# Designing a nanobody against a stress-response A/B barrel protein

The target is a stress-response A/B barrel domain-containing protein from Streptophytina.

Target sequence: MLPALARPETIKHVVLLKFKDELTAEKIQQLIDDYAALPAKIDVMKGFEWGTDVSTENLHQGYTHAFISTFDSKEGRDAYVVHEVHQEYAGVLIANIEKICVFDYSPTVVPIPVKSS

Starting nanobody, numbered sequentially along the chain: EVQLVESGGGVVQPGGSLRLSCAASGFTKPFLMMYWYRQAAGIERELIARIIGDSDAYYVDSVKGRFTISRDNSENTMYLQMNSLRAEDTGLYYCAKSPVLSDDPRYFIWGQGTLVTVSS

All structures and binding effects here are computed, and only experiments could confirm them.

## CDR2 and the target strand

Q: Is the nanobody substitution I52F a help, a hindrance, or neither for binding?

A: A predicted hindrance. Ile52 in CDR2 rests against target Ile94 and Ile100, and with phenylalanine the binder cannot be placed reliably. The ring is also hydrophobic, so size or shape may be the problem. The starting nanobody remains the template, the best design so far, from which each candidate is made.

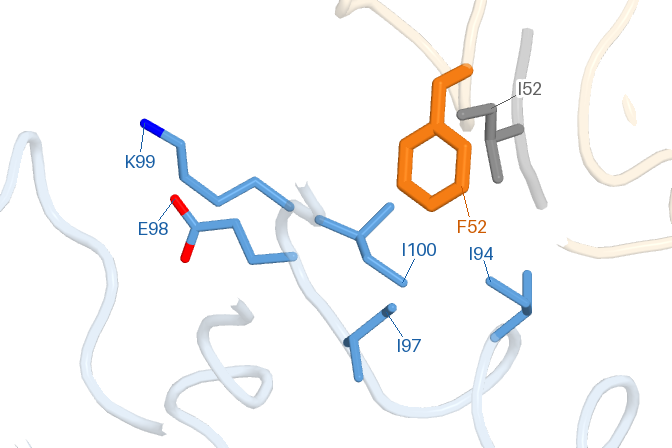
I52F near target Ile94 and Ile100, with the old side chain gray, the new one orange and target residues blue. Throughout, dashed lines are the polar contacts of just the one model drawn; the discussion ignores those that don't recur across predictions.

Q: If we make D56Y, do we lose affinity?

A: Yes, predicted affinity falls. Binder Asp56 lies against target Lys99 and hydrogen-bonds to the backbone of Ile100. The candidate's binding geometry is uncertain, but tyrosine probably cannot reproduce that short polar reach to the strand.

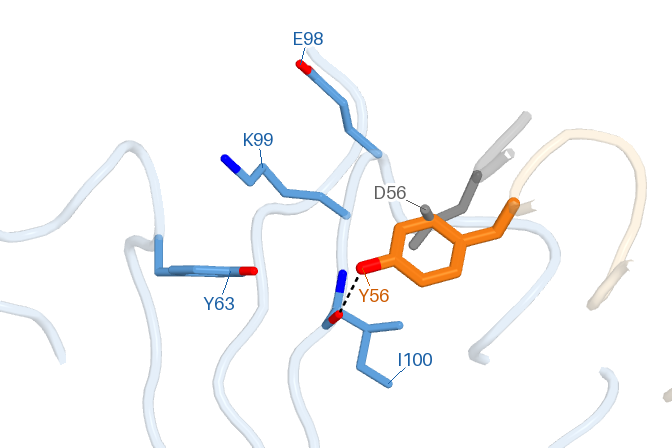
D56Y beside target Tyr63, Glu98, Lys99 and Ile100.

## CDR3 and the rim of CDR2

Q: What's the binding verdict on Y107R?

A: Unfavorable: weaker predicted binding. Tyr107 in CDR3 covers the target's helical Val81 and Val82. Arginine yields no dependable model of the complex, perhaps because a flexible, charged chain suits these valines less than an aromatic face does.

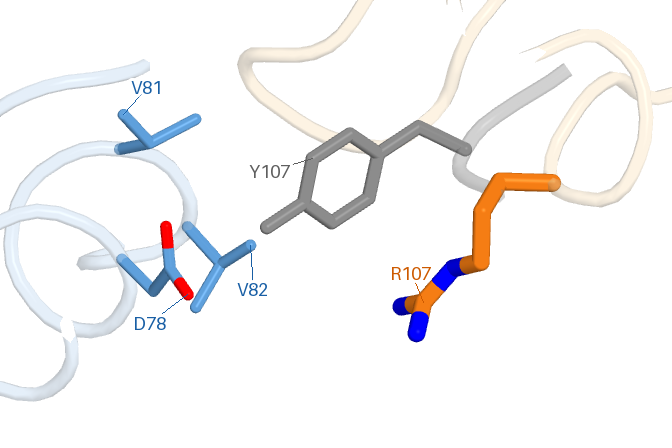
Y107R laid onto the template's pose, near target Asp78, Val81 and Val82.

Q: Is binding gained or reduced with S102V?

A: Reduced, in the prediction. Ser102 in CDR3 only grazes target Val81, and the valine candidate has no clear placement. So faint a contact does not explain the loss.

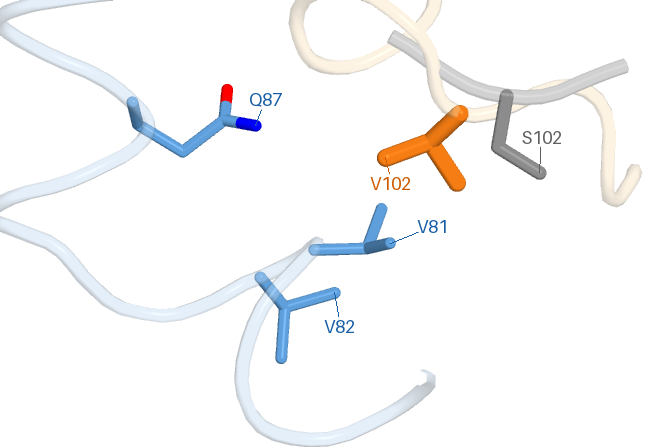
S102V near target Val81, Val82 and Gln87.

Q: Is S55Y likely to be harmful to binding?

A: No, it is predicted to be about neutral. Ser55 in CDR2 brushes target Ile97 and Glu98, while tyrosine settles against both and Lys99. However, binder Asp56 loses its contact with target Lys99 and its bond to Ile100. Gain and loss may cancel, and the template keeps serine.

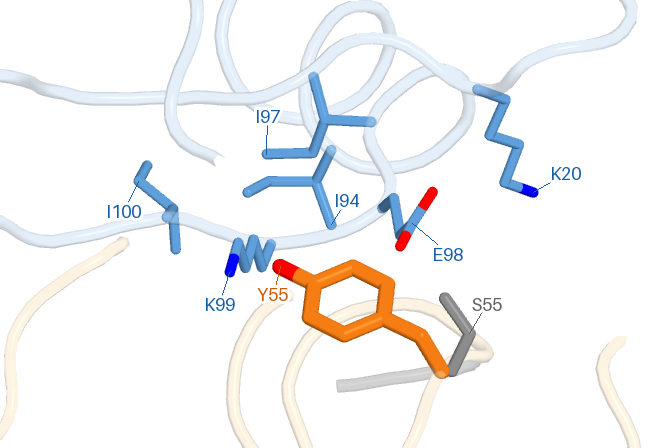
S55Y with target Ile97, Glu98, Lys99 and Ile100.

Q: What about V100Q: a help, a hindrance, or neither?

A: A hindrance to modelled binding. Val100 in CDR3 sits against target Val81 and Gln87. Glutamine leaves the pose in doubt, suggesting that a longer, polar side chain fits this helical surface poorly.

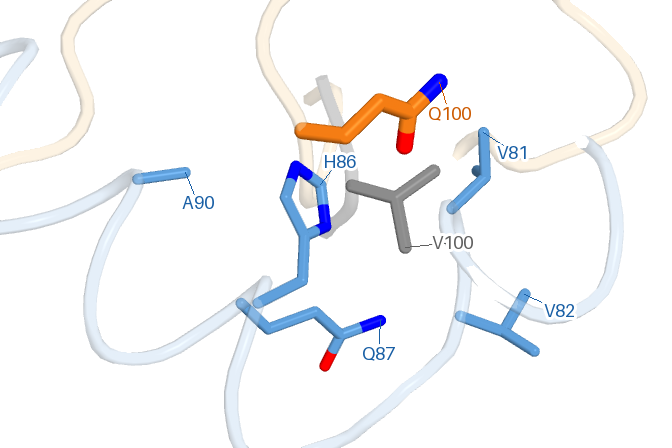
V100Q among target Val81, Val82, His86, Gln87 and Ala90.

Q: If we make R106N, do we lose affinity?

A: No, we are predicted to gain it. Arg106 in CDR3 forms a salt bridge with target Asp78, whereas asparagine makes no lasting contact. The contacts do not explain the gain, although exposed salt bridges often contribute little because water competes for both charges. R106N joins the template.

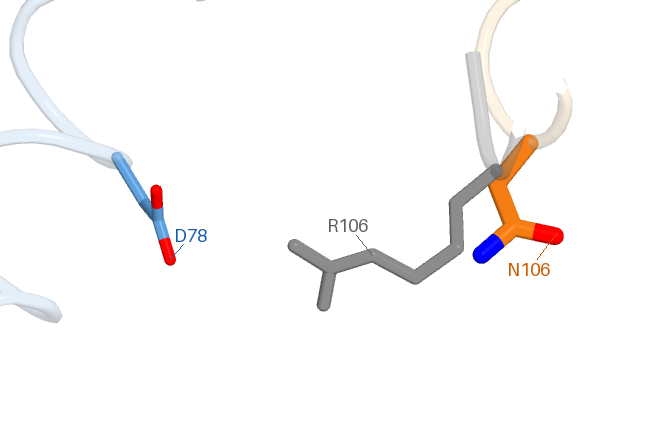
R106N near target Asp78.

Q: What's the binding verdict on V100F?

A: Unfavorable: much weaker predicted binding. In the current template, binder Val100 touches target Val81, Val82 and Gln87. Phenylalanine gives no trustworthy pose. Together with V100Q, this suggests that the site needs a compact side chain and that hydrophobicity alone is insufficient.

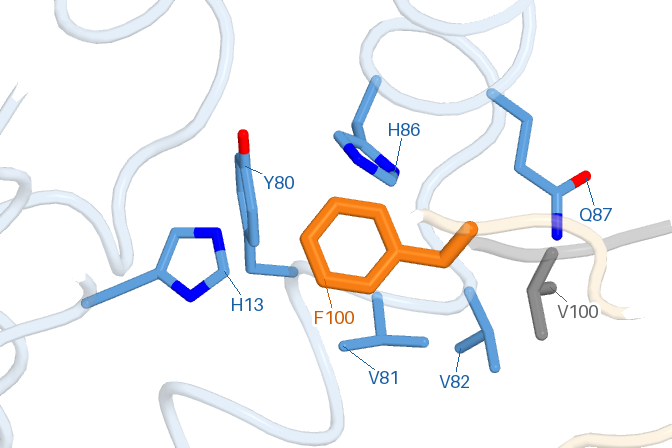
V100F among target His13, Tyr80, Val81, Val82, His86 and Gln87.

Q: Is binding gained or reduced with G53S?

A: Neither; predicted binding is essentially unchanged. Gly53 in CDR2 scarcely reaches target Ile94. Serine leans on target Ile97 and hydrogen-bonds to its backbone, which may only repay the cost of shedding water. The template keeps glycine.

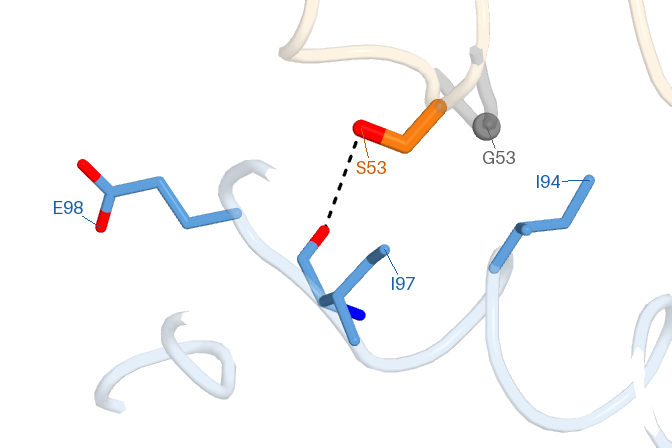
G53S beside target Ile94, Ile97 and Glu98.

Q: Is L101R likely to be harmful to binding?

A: Yes, it is predicted to be very harmful. Leu101 in CDR3 makes a hydrophobic contact with target Ile94. The arginine candidate cannot be positioned with confidence, plausibly because burying a charge against a nonpolar surface is costly.

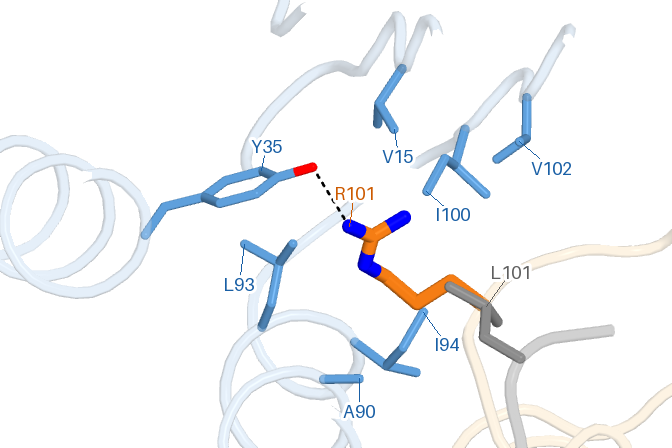
L101R amid target Val15, Tyr35, Ala90, Leu93, Ile94, Ile100 and Val102.

Q: With R106N in the template, is Y107R a help, a hindrance, or neither?

A: A large predicted hindrance. Binder Tyr107 still covers target Val81 and Val82, and arginine again leaves the complex unresolved. Since it fares poorly with or without a neighboring arginine, the lost packing is a likelier cause than adjacent positive charges.

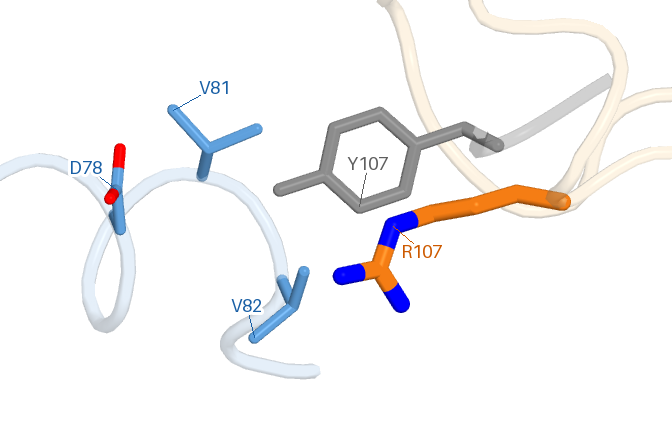
Y107R beside target Asp78, Val81 and Val82.

## CDR1 and CDR2

Q: If we make M34E, do we lose affinity?

A: No, computed affinity rises. Neither Met34 in CDR1 nor the glutamate touches the target consistently, and binder Leu101 loses its contact with target Ile94. The contacts offer no explanation, so the benefit may be indirect, through loop shape or charge. M34E is carried forward with R106N.

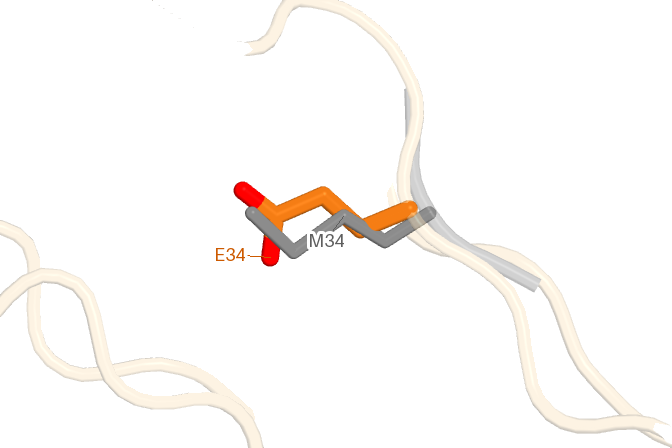
M34E, with no target residue close enough to draw.

Q: What's the binding verdict on D56T?

A: Unfavorable: far weaker modelled binding. Binder Asp56 lies on target Lys99 and bonds to the Ile100 backbone, while threonine merely skims Glu98 and Lys99. Binder Ile52 and Ser55 also lose their respective contacts with target Ile100 and Glu98. As both tyrosine and threonine fall short, the carboxylate appears to anchor CDR2 along the strand.

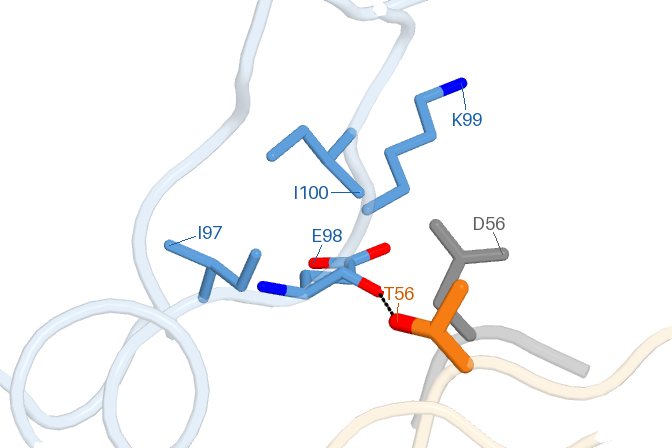
D56T beside target Ile97, Glu98, Lys99 and Ile100.

Q: Is binding gained or reduced with D54N?

A: Reduced, as computed. Asp54 in CDR2 forms a salt bridge with target Lys20. Asparagine instead makes backbone hydrogen bonds with target Lys20 and Ile94 and touches Ala95. Binder Leu101 regains target Ile94, but binder Leu32, Ser55 and Asp56 stop packing against target Ala90, Glu98 and Lys99, respectively. The two side chains are similar in size, so the charge probably helps hold the binder in position.

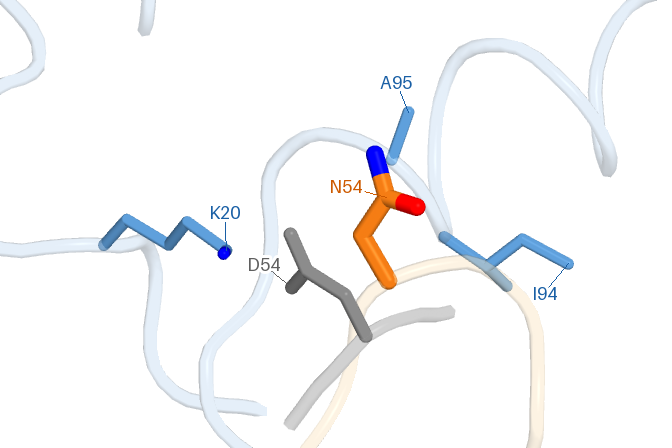
D54N with target Lys20, Ile94 and Ala95.

Q: Is K29Y likely to be harmful to binding?

A: No, it is expected to be roughly neutral. Lys29 in CDR1 rests on target Glu84 and forms a salt bridge with it, while tyrosine finds no steady partner. This charge pair seems dispensable, though lysine stays in the template.

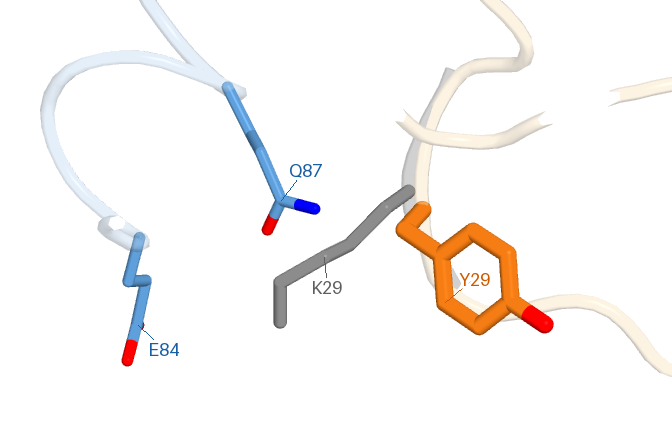
K29Y near target Glu84 and Gln87.

Q: Would you call G53Y a help, a hindrance, or neither?

A: A severe hindrance to predicted binding. Binder Gly53 only brushes target Ile94, yet tyrosine leaves no convincing pose. Since serine is tolerated, the position probably has room for a small side chain but not for a ring.

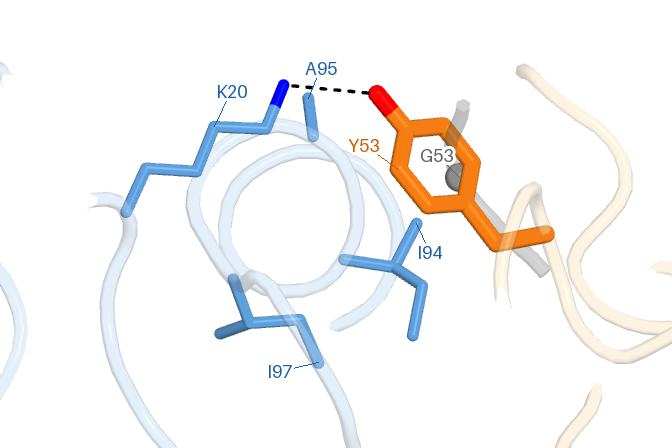
G53Y among target Lys20, Ile94, Ala95 and Ile97.

## The base of CDR3

Q: If we make F108K, do we lose affinity?

A: No, we gain predicted affinity. Neither binder Phe108 nor the lysine keeps a contact with the target, but binder Leu101 returns to target Ile94. The substitution may act by adjusting how CDR3 sits. F108K enters the template.

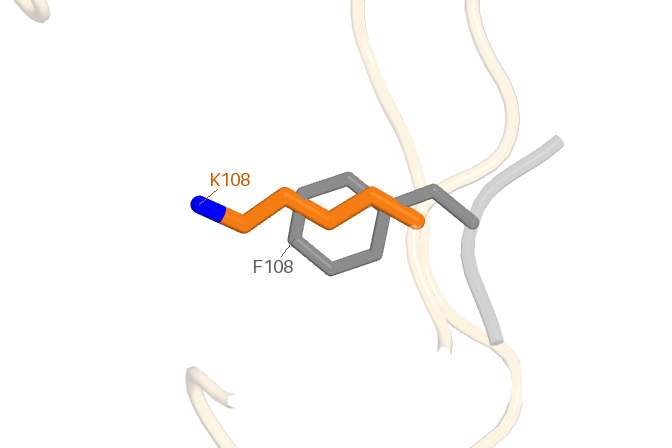
F108K, with no target residue near enough to show.

## The whole interface

The best design carries M34E/R106N/F108K. It is predicted to bind far better than the starting nanobody, and its interface is modelled with confidence.

Final sequence: EVQLVESGGGVVQPGGSLRLSCAASGFTKPFLMEYWYRQAAGIERELIARIIGDSDAYYVDSVKGRFTISRDNSENTMYLQMNSLRAEDTGLYYCAKSPVLSDDPNYKIWGQGTLVTVSS

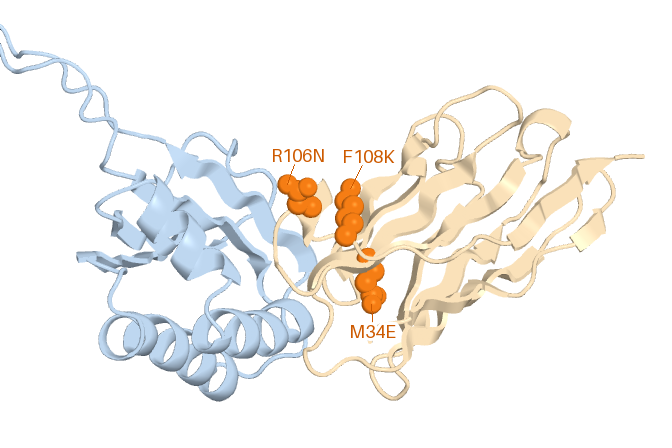
The final complex, with the target pale blue, the binder pale orange and side chains that differ from the start as orange spheres.

Against the target's helices, the predictions favor well-fitted hydrophobic side chains. Binder Val100 supplies a compact group for target Val81 and Val82, and binder Tyr107 an aromatic face for Val82. Binder Leu101 and Leu32 meet target Ile94, with Leu32 also covering Ala90.

Along the target's strand and loops, they favor the original CDR2: aliphatic Ile52 against target Ile94 and Ile100, a small residue at position 53, negatively charged Asp54 for target Lys20, and Asp56 for target Lys99 and the Ile100 backbone.

They disfavor aromatic rings at binder positions 52, 53, 56 and 100, glutamine at 100, valine at 102, arginine at 101 or 107, and the loss of either CDR2 aspartate. Extra contacts from serine at 53 or tyrosine at 55 bring no clear benefit. The predicted gains come from binder Glu34, Asn106 and Lys108, none of which steadily touches the target, so the favored approach is to preserve the central contacts and vary the residues around them.